User: The target is the RNA polymerase sigma factor 70 region 4 type 2 domain-containing protein from Micromonosporaceae.

Target sequence: MSVVDGSAALLPEPADEEAAQQADDARLKEIYDEEFGTFSVQSYRIAEGILRAGWRDHEAVKDALQTAYLHGRVHWPKIRSYTKPIAWIITTARNRLLKEHDRGRRETATAPEDLPTGAQPSLADTWEAQETYRGWLQQLPPRHAEVFQMSRHGFSNEEIARTLGLADTSVRHYKAAANRQLRQLAEQAGYKDSDSRRRPGGAHGSR

Starting minibinder: SILERFKRILSDFAPDMNEDDRREYRDLLRKAAEAIDSGATPEELRSYFRQFGRLYMRVIIEYLFYGGN

Predicted starting complex, target first:
Amino acid sequence: MSVVDGSAALLPEPADEEAAQQADDARLKEIYDEEFGTFSVQSYRIAEGILRAGWRDHEAVKDALQTAYLHGRVHWPKIRSYTKPIAWIITTARNRLLKEHDRGRRETATAPEDLPTGAQPSLADTWEAQETYRGWLQQLPPRHAEVFQMSRHGFSNEEIARTLGLADTSVRHYKAAANRQLRQLAEQAGYKDSDSRRRPGGAHGSR
Amino acid sequence: SILERFKRILSDFAPDMNEDDRREYRDLLRKAAEAIDSGATPEELRSYFRQFGRLYMRVIIEYLFYGGN
Repeated sequence: MSVVDGSAALLPEPADEEAAQQADDARLKEIYDEEFGTFSVQSYRIAEGILRAGWRDHEAVKDALQTAYLHGRVHWPKIRSYTKPIAWIITTARNRLLKEHDRGRRETATAPEDLPTGAQPSLADTWEAQETYRGWLQQLPPRHAEVFQMSRHGFSNEEIARTLGLADTSVRHYKAAANRQLRQLAEQAGYKDSDSRRRPGGAHGSR
Repeated sequence: SILERFKRILSDFAPDMNEDDRREYRDLLRKAAEAIDSGATPEELRSYFRQFGRLYMRVIIEYLFYGGN
């Protein structure tokens, strides 16, 4: 009778501390992944709306945002503590758009999203309202439109300046100009301020 | 689904809504979802989508003239 015990050297070393650390790390990663997922769902359409206000190649915008969110996931442990992590996404996507523009590669398909008009008639009234506003934005210079969209979403002038690479004084000028132009377009379309206590300011108010 | 496409169309009802507009948005979304679950007619759905369109423009116009909330 022979016994074979190739015994590995074993110390009764508790692996409990290392296993607990690994479990804590895995839990933290899981929390961060869920947090980033929530952030992505809540922020994507805002970021897209801001960039599409200034960039006409909407497929390039989608591609740049896709890449920016992939990088955002990797950098999430750092950027999650920023005041507005979405600004990091916008800057990252915009930097990619600028690189693509400088290379002169602009022969991507132009694919404006189309709602099939006869297929979903119940959506037409809501779509028309959004297209009206988007049409007004498209009449602005691209930087004015980008600045206005960021301002409408609660970004401060300093945040806008950093995110878009502008001087602070330029941001104030772009906001004022965009607001004047959009008010004028709104008044021309028959909209007036909601304050019925005032004369409609659009008629001859700028004398 | 039609509700998902609808939410996508309204995706830029950004945080610039004041509290009354935000409440109205939530109420409309809830009512539209309930109507869809209950088999609403196309005419009933159009009514909700028209109300969302009006709310959307009101939010924009309020921001243009009063700077949001």

Expert: Every structure and outcome here comes from computational prediction, with nothing measured in an experiment.

User: What happens with Ile9→Val, Ile61→Thr and Leu64→Ile in the binder?

Expert: Together they are expected to make little difference, so the starting design remains the incumbent, the best so far. In helix 1, Val9 still meets the target's Gln130 but loses a backbone hydrogen bond to it, and trades target Thr126 for Trp127. In helix 3, Thr61 stays against target Trp136 and Tyr191, while Ile64 exchanges target Phe148 for Trp136 and loses a backbone hydrogen bond to Arg183. The binder shifts, and new contacts may offset the losses.

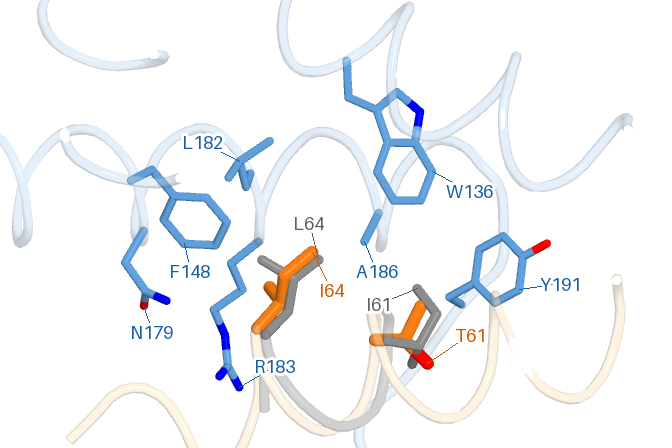
Leu64→Ile and Ile61→Thr near target Trp136, Phe148, Leu182 and Tyr191, with old side chains gray, new ones orange and target residues blue. The close-ups each come from a single predicted structure, whose polar contacts are dashed; only those that persist from model to model count as bonds in the text.

User: And Glu62→Arg?

Expert: This replacement looks neutral and is not kept. The glutamate, in helix 3, has no steady partner, whereas arginine reaches the target's Ser196. That added contact apparently counts for little.

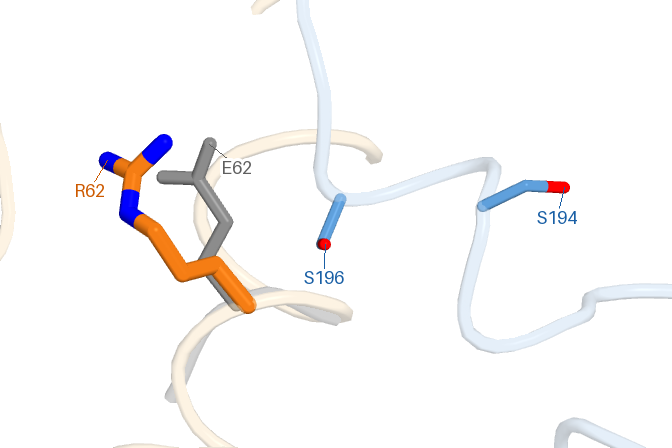
Glu62→Arg beside target Ser194 and Ser196.

User: What does Phe49→Gln do?

Expert: It is expected to help, and this variant becomes the incumbent. Phe49, in helix 3, rests against the target's Ser122 and has a backbone hydrogen bond to Thr126. Glutamine only grazes Thr126, while binder Arg58 gains contact with target Ser196. A polar side chain may suit this spot better than a bulky ring, but the contacts do not clearly explain the gain.

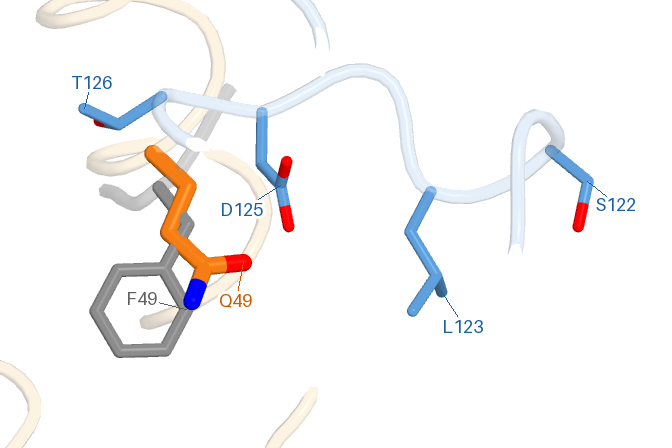
Phe49→Gln with target Ser122, Leu123, Asp125 and Thr126.

User: Building on that, how about Phe6→Tyr, Gln49→Met and Phe65→Leu?

Expert: The combination is expected to hurt, so the incumbent stays. Neither ring at position 6 holds a steady contact, and Met49 only brushes the target. Phe65, in helix 3, lies against target Arg183, Glu187 and Asp193, of which leucine keeps only Asp193. Binder Tyr66 also loses its hydrogen bond to that aspartate. Losing the broad ring at 65 is a plausible cause, though it is not isolated.

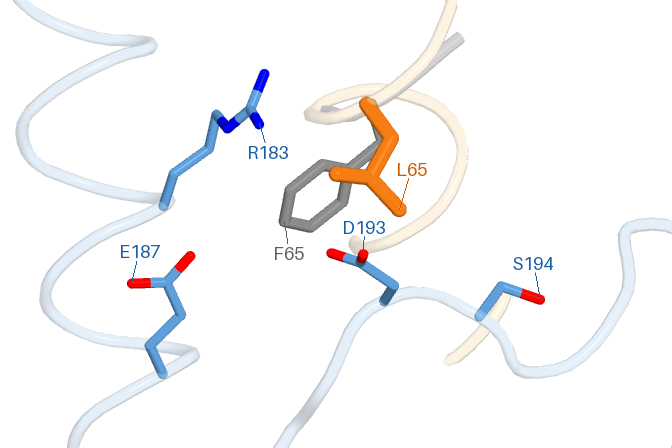
Phe65→Leu near target Arg183, Glu187 and Asp193.

User: What about Ile61→Tyr?

Expert: Tyrosine is expected to hurt and is dropped. Isoleucine sits against the target's Trp136, Tyr191 and Ser196. Tyrosine keeps Tyr191 but otherwise meets Lys192 and Asp193, and binder Met57 loses target Thr132. The ring may be too large for the space beside Trp136, which the compact threonine also reaches.

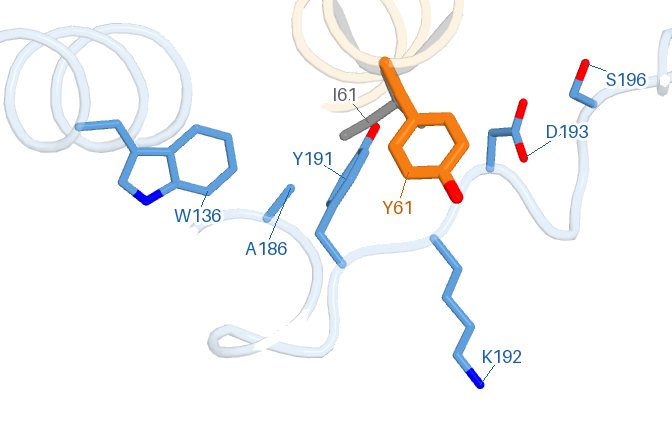
Ile61→Tyr among target Trp136, Tyr191, Lys192 and Asp193.

User: How does Glu62→Arg fare with Gln49 in place?

Expert: No real change is expected, and the incumbent stands. Here both glutamate and arginine touch the target's Ser196, a contact that seems indifferent to charge.

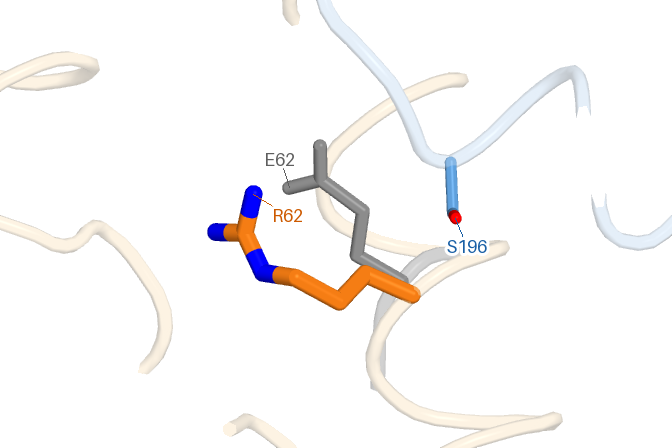
Glu62→Arg next to target Ser196.

User: And Arg8→Asp?

Expert: It is expected neither to help nor to hurt, so Arg8 stays. This helix 1 arginine lies close to the target's Arg45, another positive charge. Aspartate removes that pairing and contacts Arg45, so the repulsion probably costs little.

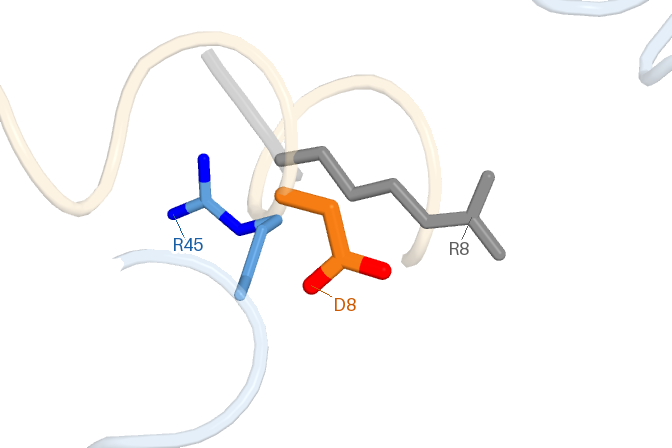
Arg8→Asp beside target Arg45.

User: What comes of Tyr63→Val?

Expert: This one is expected to hurt, and Tyr63 is retained. From helix 3, the tyrosine lies against the target's Phe148 and Arg152 and hydrogen bonds to Ser151. Valine keeps only Arg152, probably because it is too short to span the surface the ring covers.

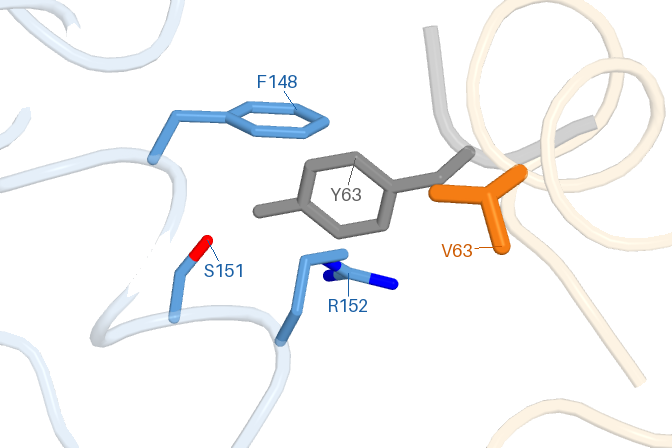
Tyr63→Val with target Phe148, Ser151 and Arg152.

User: How about Phe13→Val?

Expert: Valine here is expected to help, and it joins Gln49 in the new incumbent. Phe13, in helix 1, only skims the target's Arg152 and His153, and valine skims just Arg152. Meanwhile binder Asp12 gains a salt bridge to that arginine, perhaps because a smaller neighbor gives it room. Binder Tyr63 loses its hydrogen bond to target Ser151, suggesting that its ring matters more than that bond.

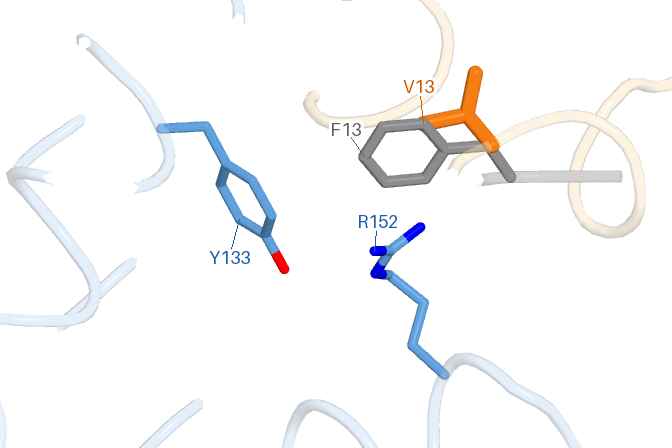
Phe13→Val near target Tyr133 and Arg152.

User: What do Ile2→Val, Arg50→Met and Met57→Arg do together?

Expert: They are expected to hurt badly, and none is kept. Position 2 loses a faint touch on the target's Leu123, and position 50 loses Asp125. Met57, in helix 3, nestles among target Ala129, Thr132, Trp136 and Tyr191. Arginine gives up Thr132 and Trp136, although it hydrogen bonds to Tyr191 and the Leu123 backbone. A charge in this largely nonpolar patch is likely costly, but the other replacements may share the blame.

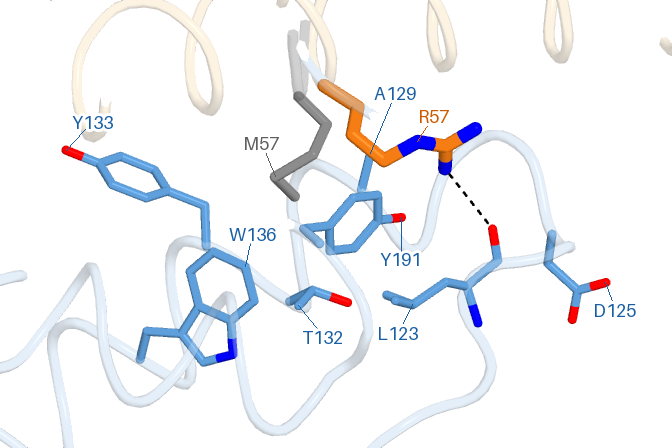
Met57→Arg among target Leu123, Ala129, Thr132, Trp136 and Tyr191.

User: And Arg8→Glu?

Expert: The prediction is essentially unchanged, as is the incumbent. Glutamate turns a glancing contact with the target's Arg45 into a salt bridge. Such pairs can gain little where water competes for the charges, which may apply here.

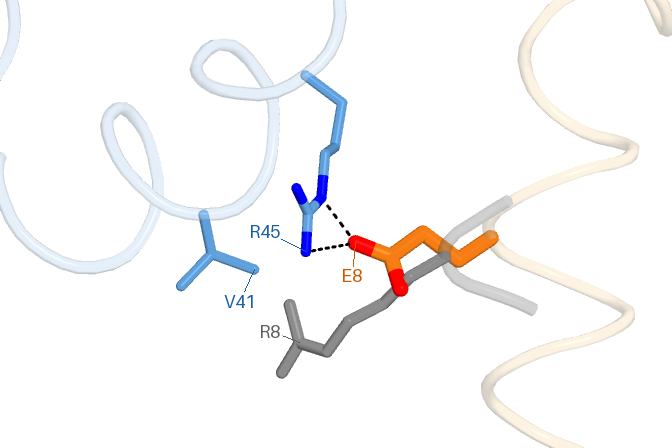
Arg8→Glu with target Val41 and Arg45.

User: What does Glu62→Arg do now that Val13 is present?

Expert: Again it comes out level and is left aside. In this incumbent Glu62 forms a salt bridge with the target's Arg197, while arginine merely brushes Asp195. The bridge therefore appears dispensable.

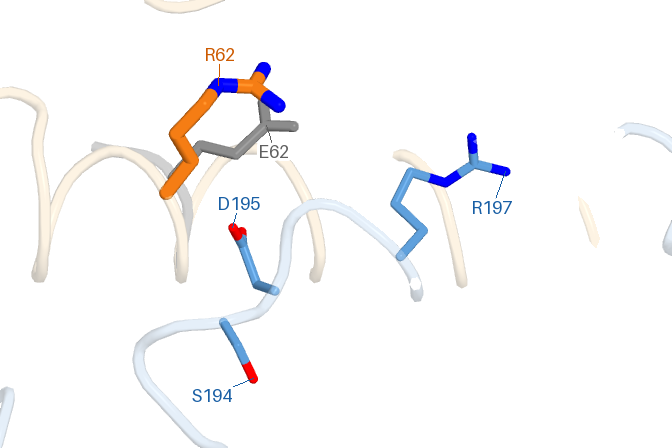
Glu62→Arg near target Ser194, Asp195 and Arg197.

User: How about Arg8→Gln?

Expert: Little effect is expected, so the incumbent holds. Glutamine, like arginine, makes only light contact with the target's Arg45. Positive, negative and neutral side chains all fare similarly here.

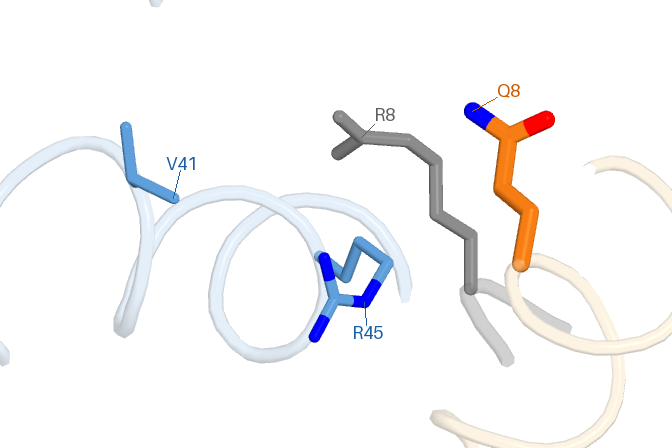
Arg8→Gln beside target Val41 and Arg45.

User: What about Ser11→Leu, Tyr56→Leu and Leu64→Glu?

Expert: This set is expected to hurt severely and is discarded. The binder can no longer be placed reliably, so its new contacts are unknown. In the incumbent, Ser11 has no steady partner, Tyr56 covers target Ala129, Gln130 and Tyr133, and Leu64 fits against target Phe148 and Leu182. Removing the ring at 56 or putting a charge against those nonpolar residues at 64 could each be damaging, but the variant cannot separate the causes.

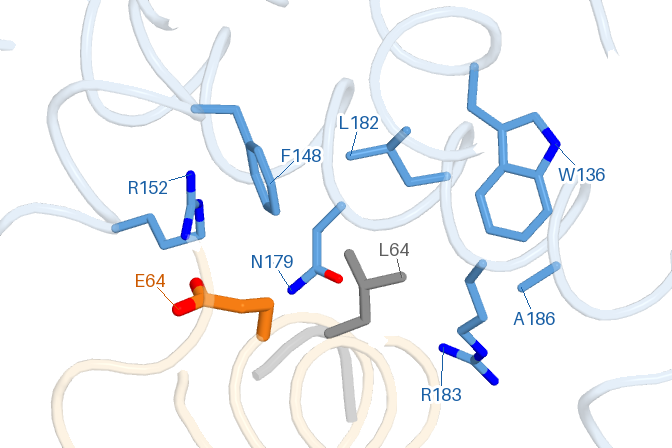
Leu64→Glu with target Phe148, Asn179, Leu182 and Arg183.

User: And Phe6→Val, Asp16→Asn and Glu62→Arg?

Expert: Together they are expected to help, and all three enter the incumbent. Val6 gives up a slight contact with the target's Thr126, which binder Phe52 now meets. Asn16, in helix 1, replaces a salt bridge to target Arg152 with hydrogen bonds to its side chain and backbone. Position 62 loses its salt bridge to target Arg197, which the new arginine only grazes. Since Glu62→Arg alone is neutral, the gain probably involves position 6 or 16, though neither is isolated.

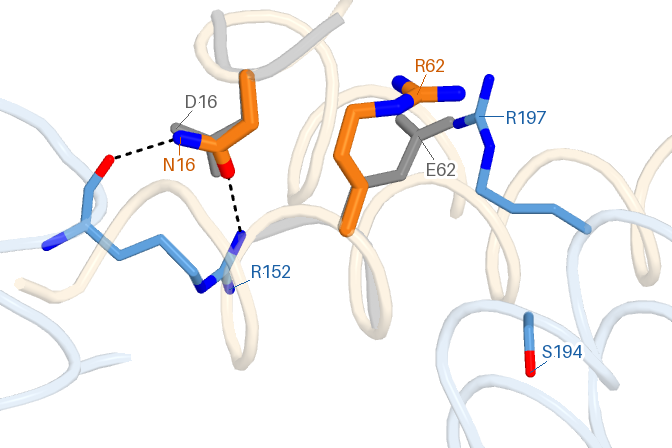
Glu62→Arg and Asp16→Asn with target Arg152, Ser194 and Arg197.

User: Which design is best overall, and what does this target want from a binder?

Expert: The best carries Phe6→Val, Phe13→Val, Asp16→Asn, Phe49→Gln and Glu62→Arg. It is predicted to be far better than the start, with a confidently modelled interface.

Its sequence: SILERVKRILSDVAPNMNEDDRREYRDLLRKAAEAIDSGATPEELRSYQRQFGRLYMRVIIRYLFYGGN

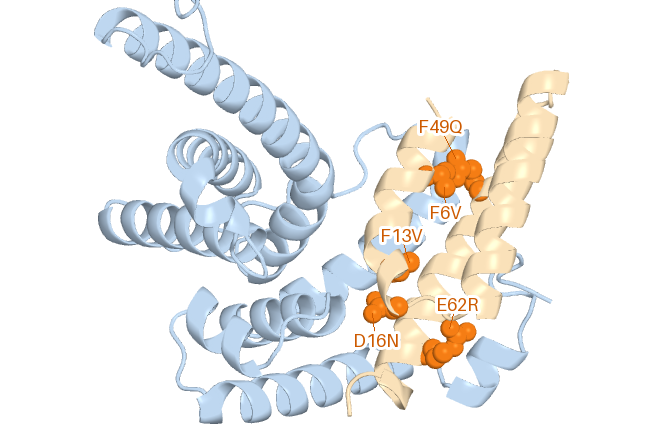
The whole final complex, with the target pale blue, the binder pale orange and side chains that differ from the start as orange spheres.

The predictions favor a nonpolar and aromatic face on binder helix 3. Flexible Met57 and compact Ile61 meet the target's Trp136 and Tyr191, while binder Tyr56 and Ile60 cover target Tyr133. The ring of binder Tyr63 spans target Phe148 and Arg152, binder Leu64 fits against target Phe148 and Leu182, and binder Phe65 lies along target Arg183 and Glu187.

On helix 1, they favor polar partners for the target's Arg152, supplied by Asp12 and Asn16, with a small valine at binder position 13. Glutamine is preferred to phenylalanine at 49, while charge at 8 and 62 seems to matter little.

They disfavor a bulky ring at binder position 61 and a short side chain at 63. Less certainly, because the evidence comes from combined replacements, they also disfavor charges at 57 or 64 and the loss of the rings at 56 or 65.